Interviewer: The target is a tyrosine-type recombinase/integrase from Enterobacteriaceae: MAKTSAVTPEQAKQIEAVLRQRSEVAADARKLNLQLALRISDLLSVRYDDVQGKFLRLKEGKTGKQRELVLNTEALKLLKRRRKQNPEDIFVFQSKSNRVKGQEPKPVSRVFVAQAIKEASLGIVEPGISVATHSARKTRARALLKAGTPIEVISRMLNHSSPAVTMTYLDITQDEVNQTYQMVI

The starting design is a 65-residue minibinder: DEELVRKVSALLNRVFAAMDRLDAAGDAEGFQLMDRLDDLIEQNADDFDQNQARFEAILEELRRR

Predicted complex (target, then binder):
């Protein structure tokens, strides 16, 4: 069984290129999540009404954890482009399979996105490594760690209660975390 | 298949709830095992009906932590 892993920036670029040829909505979902690092179910449920200015306000999962995110330039560009292309959509990643009159708007499913990512990553990552829907979340978190972000800040970004949970989630050792604190800015 | 997607999503939501509980309890090992169950379900969603009993059994064992 393969677990979901972070990918290198080059792999992320290659995966996006292939994924976009297969599914624009799946590619956009993954691309946005490289900026937001949300759980995939929360990402796919984002409505345009959740976005006000540069802020995204959402209620994570069934637990009711609430968050406000400040959107960076790349996230804002993506949201504006999708809105322009889909002026009547309710969900940012709305499924078009429900175009038949009388169906309620729905986001694309996690299953659909997962299958598209799996197919797009074939030949880009090593055998036994899975690029699932949470790969973007892990990828952003590890990039921030490498850039010197304290593990406690990354843990809060991922909405984890403790850094120990975040370390196991990202498959990092305490020694790797401690080395990030050695950088003098 | 909408019914398959509904079944898979329902089980994944239960896994998410358990992960939140394990995170709050500080059980990093349990969290990691539940995260791996999440991946297993997602990667085998096409064969969900064949594997549902197995997924449920693993979920039940991990929930007892």
């Amino acid at each position: 069984m393969a677990k979901t892993s972070a990918v290198t920036p080059e792999q992320a670029k290659q995966i996006e290129a292939v994924l976009r040829q297969r599914s624009e909505v799946a590619a956009d979902a993954r691309k946005l999540n490289l900026q937001l690092a949300l759980r995939i179910s929360d990402l796919l449920s984002v409505r345009y009404d959740d976005v006000q200015g540069k802020f995204l306000r959402l209620k994570e999962g069934k637990t009711g954890k609430q968050r406000e995110l400040v959107l960076n330039t790349e996230a804002l560009k993506l949201l504006k482009r999708r809105r322009k292309q889909n002026p009547e959509d309710i969900f940012v990643f709305q499924s078009k399979s429900n175009r038949v009159k009388g169906q309620e708007p729905k986001p694309v499913s996690r299953v659909f996105v997962a299958q598209a990512i799996k197919e797009a990553s074939l030949g880009i990552v090593e055998p036994g490594i899975s690029v699932a829907t949470h790969s973007a979340r892990k990828t952003r978190a590890r990039a921030l760690l490498k850039a010197g972000t304290p593990i406690e800040v990354i843990s809060r970004m991922l909405n984890h209660s403790s850094p120990a949970v975040t370390m196991t989630y990202l498959d990092i050792t305490q020694d790797e975390v401690n080395q990030t604190y050695q950088m003098v800015i | 298949d909408e019914e398959l997607v509904r079944k898979v999503s329902a089980l994944l939501n239960r896994v998410f709830a358990a992960m939140d509980r394990l995170d709050a309890a500080g059980d990093a090992e349990g969290f990691q095992l539940m995260d791996r169950l999440d991946d297993l379900i997602e990667q085998n969603a096409d064969d969900f009906d064949q594997n549902q009993a197995r997924f449920e059994a693993i979920l039940e064992e991990l929930r007892r932590r």

How does it sit on the target?

Designer: All structures and binding outcomes here are computed predictions, not measurements. Two binder helices form the interface. On helix 1, V8, L12 and F16 rest against the target's V111, R110 and H134, while D20 and D23 reach its R39 and S161. On helix 2, F31 lies against the target's H160, V165 and Y169, and the acidic D35, D38 and E42 pair with its K138 or R110.

Interviewer: Round 1 combines D35N and D39A on helix 2. What happens?

Designer: The pair is predicted to be strongly deleterious. Binder D35 forms a salt bridge with target K138, and binder D39 hydrogen-bonds to the backbone and side chain of target T4. Asparagine lacks the charge, and alanine has no polar side chain. Either loss could matter, but the variant cannot be placed reliably.

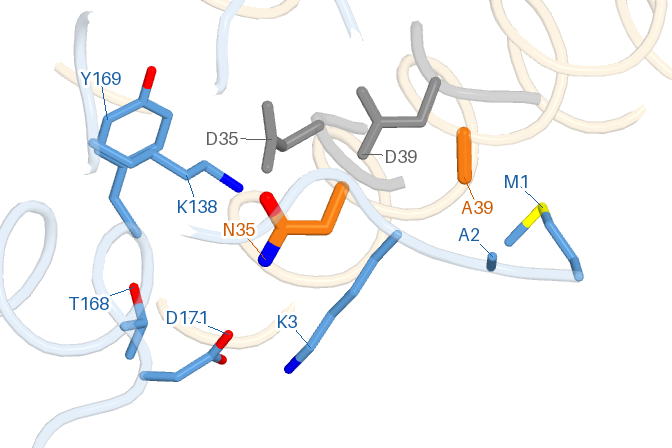
D35N and D39A are overlaid on the earlier pose near target K3, K138 and Y169, with old side chains gray, new ones orange and target residues blue. The close-ups each come from a single predicted structure, whose polar contacts are dashed; the description keeps to bonds found in a majority of the models.

Interviewer: What about Q43V in round 2?

Designer: It ranks worse. This helix 2 glutamine hydrogen-bonds to target S130, which valine's short, nonpolar side chain cannot do. That is a plausible cause, though the variant's position is uncertain.

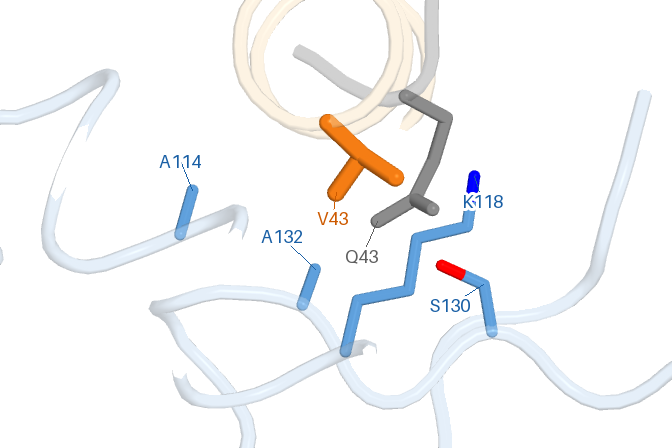
Q43V is shown with target A114, K118, S130 and A132.

Interviewer: Round 3 tries D39L alone.

Designer: That is computed to be highly unfavorable. Leucine branches like aspartate but cannot accept hydrogen bonds from target T4. No dependable pose emerges, so I can only infer that this spot needs a polar group.

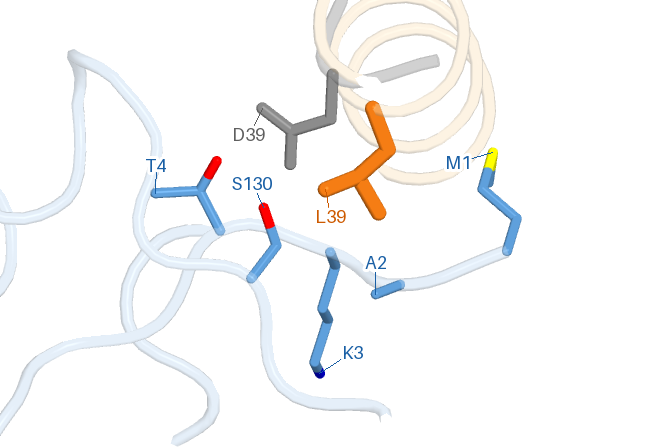
D39L is laid onto the earlier pose beside target K3, T4 and S130.

Interviewer: And E42H with A45K in round 4?

Designer: They rank far worse. Binder E42 pairs with target R110 and hydrogen-bonds to both backbone and side chain of target T133. Binder A45, in the loop after helix 2, touches target V111. Histidine may break the polar network, or lysine may crowd the loop contact. With two changes and no trustworthy placement, I cannot say which.

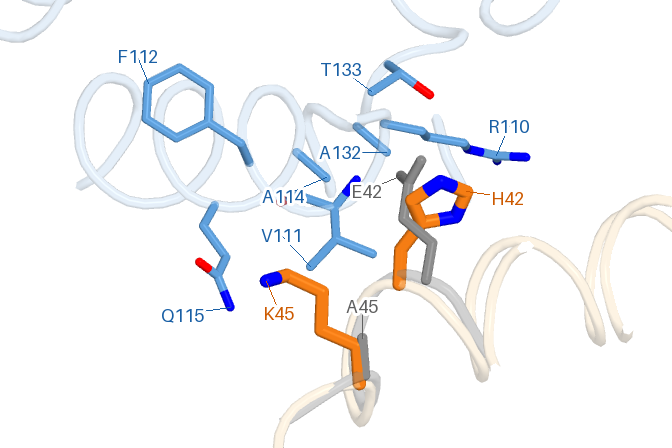
E42H and A45K are superimposed on the earlier pose near target R110, V111 and T133.

Interviewer: Round 5 pairs L12M with D39R.

Designer: The combination is predicted to be severely damaging, and its binding mode is unresolved. Methionine keeps a hydrophobic side chain where leucine meets target R110. Arginine is the more drastic replacement, putting a long, positive group near target T4 and the likewise positive K3. I suspect it more, though it isn't isolated.

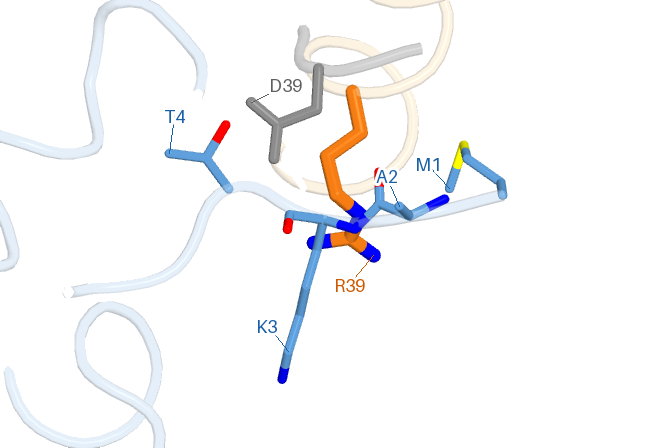
D39R is overlaid on the earlier pose beside target M1, A2, K3 and T4.

Interviewer: How does Q43H fare in round 6?

Designer: It ranks far worse than the starting design, still the running best, and has no reliable pose. Histidine can form hydrogen bonds, but its rigid ring may not reach target S130 as glutamine does. Taken with valine, this suggests that reach and flexibility matter here.

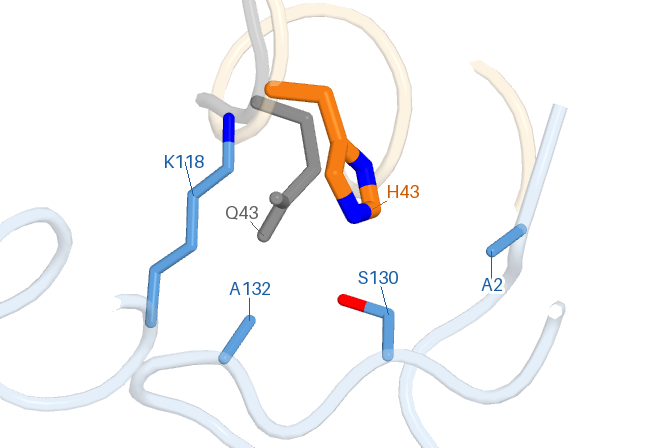
Q43H is laid onto the earlier pose near target K118, S130 and A132.

Interviewer: Round 7 is L40S, on helix 2.

Designer: It is predicted to be beneficial and joins the running best. Serine touches target M1 just as leucine does, and binder E42 gains a contact with target A132. A small polar residue may suit this spot beside the target's chain end, but the contacts don't clearly explain the gain.

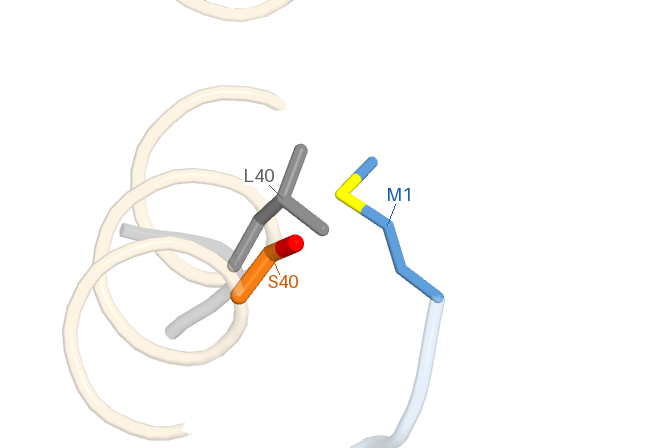
L40S is shown beside target M1.

Interviewer: What do A24D and D39E do in round 8?

Designer: Together they are computed to be unfavorable, so neither is kept. On helix 1, A24 only grazes target S161, whereas aspartate hydrogen-bonds to it. Binder E39 still touches target T4 but loses aspartate's hydrogen bonds there. The extra carbon may misplace the acid group, which would mean that charge alone is insufficient.

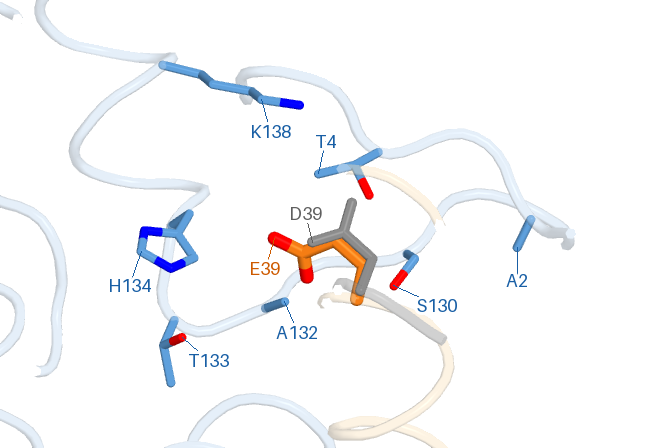
D39E appears with target A2, T4, S130 and K138.

Interviewer: Round 9 makes the replacement F16D.

Designer: That ranks better and is carried forward. The helix 1 phenylalanine lies against target R39 and H134, while aspartate forms a salt bridge with target R110. With arginines on hand, this patch seems to prefer a complementary charge to an aromatic ring.

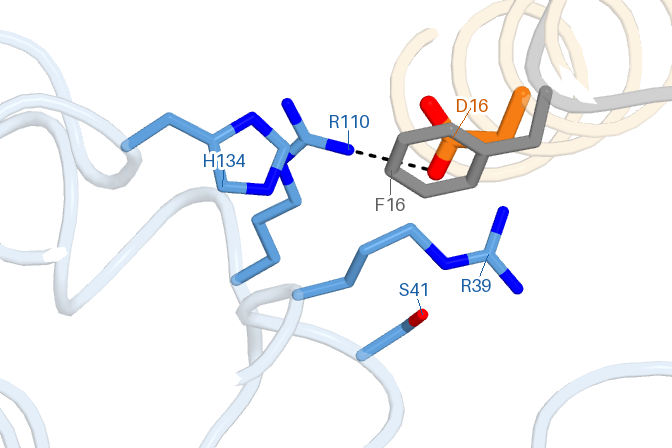
F16D is shown among target R39, S41, R110 and H134.

Interviewer: And D16E in round 10?

Designer: It is predicted to be neutral. Glutamate keeps the bridge to target R110 and adds a hydrogen bond to target S41, without evident benefit. Charge apparently matters more than length here. The running best retains D16.

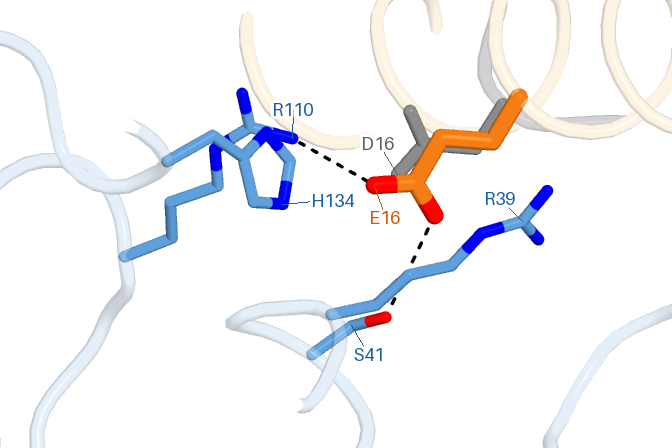
D16E is shown among target R39, S41, R110 and H134.

Interviewer: Round 11 combines D23E and Q43E.

Designer: They are predicted to be strongly deleterious. Binder E23 stays against target H160, S161 and V165, but aspartate's hydrogen bond to the S161 side chain now comes from the binder backbone. Binder Q43, by now bonded to the backbone of target V131, loses that link and its contact with target A2 on becoming glutamate, and bonds to target S130 instead. Elsewhere, binder F31 leaves target H160, and binder E2 gains a salt bridge with target R99. Disturbed hydrogen-bond geometry at either replaced position could be responsible.

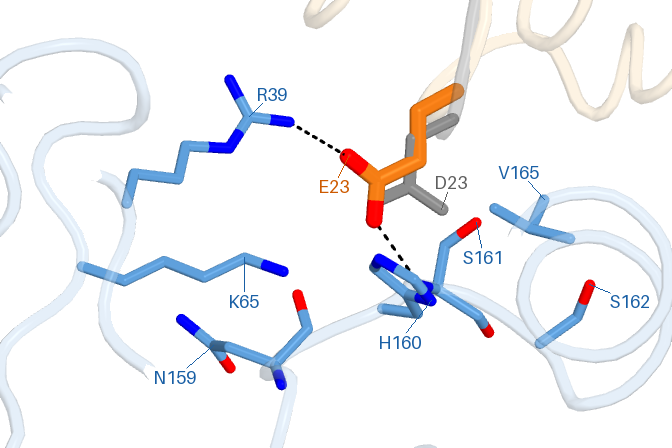
D23E appears with target H160, S161, S162 and V165.

Interviewer: Round 12 tries A24D with D38H.

Designer: This pair is predicted to be advantageous, and both enter the running best. Binder D24 turns alanine's glancing contact into a hydrogen bond with target S161 and a salt bridge with target K62. On helix 2, H38 trades a salt bridge with target R110 for a hydrogen bond and leans on target H134. Binder N13, M19 and D20 gain contacts with target R110, H134 and K62, while binder D20, F31 and D35 lose theirs with target T63, H160 and Y169. Neither replacement can take the credit alone.

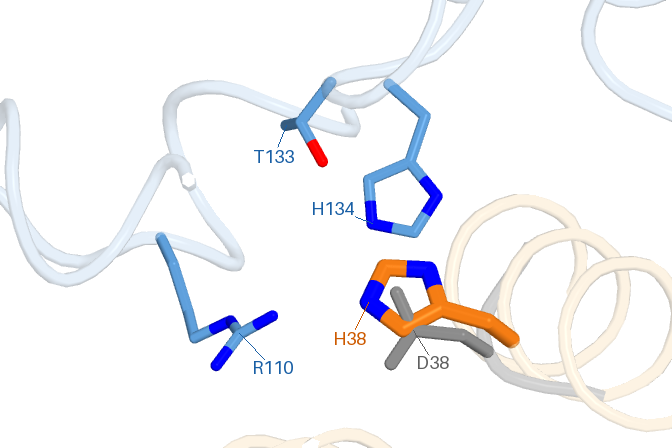
D38H is shown with target R110, T133 and H134.

Interviewer: What about D16L with H38D in round 13?

Designer: That ranks worse. Binder L16 still touches target R39 but cannot pair with target R110. Binder D38 regains its bridge to that arginine, as does E42, but gives up the contact with target H134. The binder's N13, M19 and D24 also lose their links to target R110, H134 and K62. This fits a preference for an acid at position 16, though losing histidine may contribute.

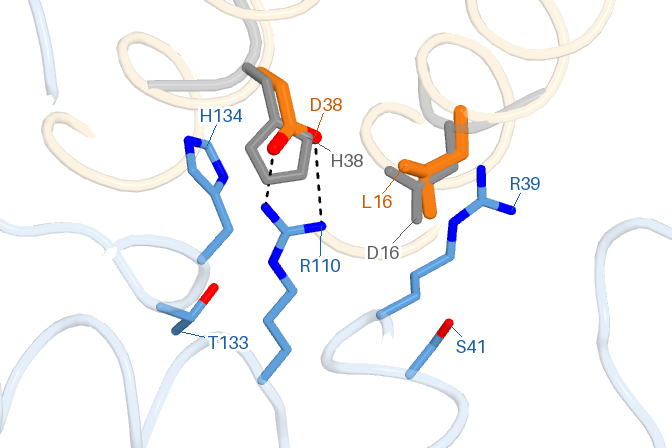
D16L and H38D appear with target R39, R110 and H134.

Interviewer: Round 14 is D35Y.

Designer: It is computed to be unfavorable. Tyrosine spreads over target H134, K138, T168 and Y169, but sacrifices aspartate's hydrogen bond to H134 and salt bridge with K138. Binder D16, A28 and Q32 also lose packing contacts. The ring probably cannot repay the lost polar interactions.

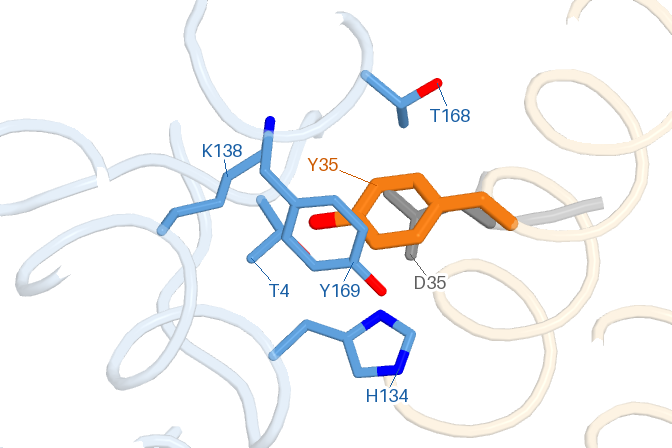
D35Y is shown with target H134, K138, T168 and Y169.

Interviewer: And V8R in round 15?

Designer: It is predicted to be damaging. Both side chains touch target V111 from helix 1, and the other changes are mixed: binder F31, D35 and Q43 gain contacts while D16, M19 and A28 lose some. A compact hydrophobic residue may suit the target's valine better, but the contacts leave the cause unclear.

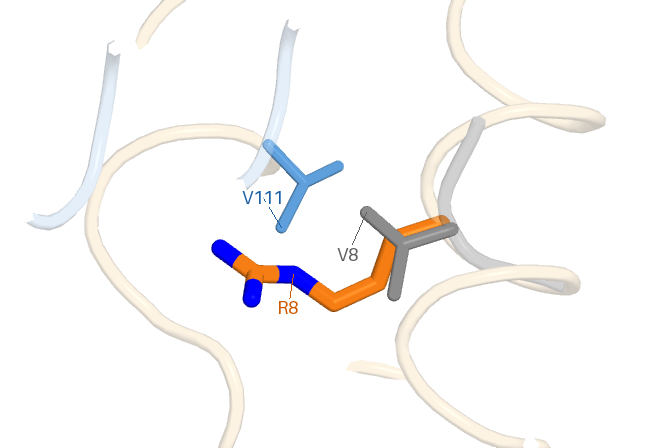
V8R is shown beside target V111.

Interviewer: Which design is best overall?

Designer: The one from round 12, carrying F16D, A24D, D38H and L40S. It ranks far better than the start, and its interface is predicted with confidence. Its sequence is: DEELVRKVSALLNRVDAAMDRLDDAGDAEGFQLMDRLHDSIEQNADDFDQNQARFEAILEELRRR

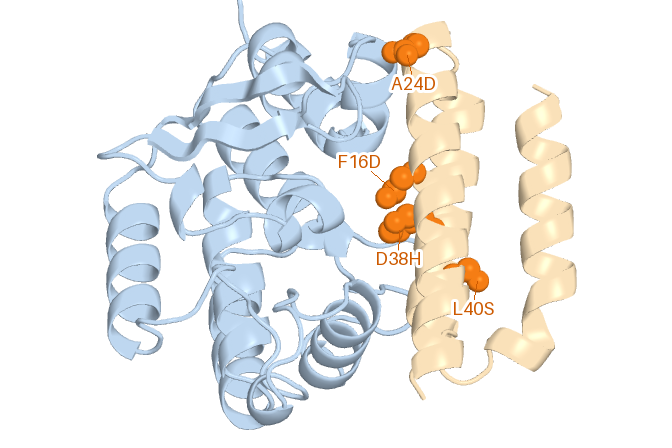
The final complex shows the target in pale blue and the binder in pale orange, with side chains that differ from the start as orange spheres.

Interviewer: So what does this target want from a binder?

Designer: The predictions favor acids facing its basic residues: aspartate or glutamate at binder position 16 for target R110, and aspartate at 35 for target K138. They also favor the binder's short, acidic D39, flexible, polar Q43, small S40 and compact, hydrophobic V8, with D24 and H38 supported as a pair. Binder D23 and E42 appear to anchor hydrogen bonds around target S161 and T133, though they are only replaced alongside other residues. Binder D20 and F31 supply a salt bridge and hydrophobic packing whose importance is untested.

They disfavor hydrophobic side chains in place of the binder's polar contacts at 16, 35, 39 and 43, as well as histidine at 43 and arginine at 8. Even lengthening aspartate to glutamate calls for care: it is predicted to be tolerated at 16, but the pairs containing that replacement at 23 or 39 rank worse.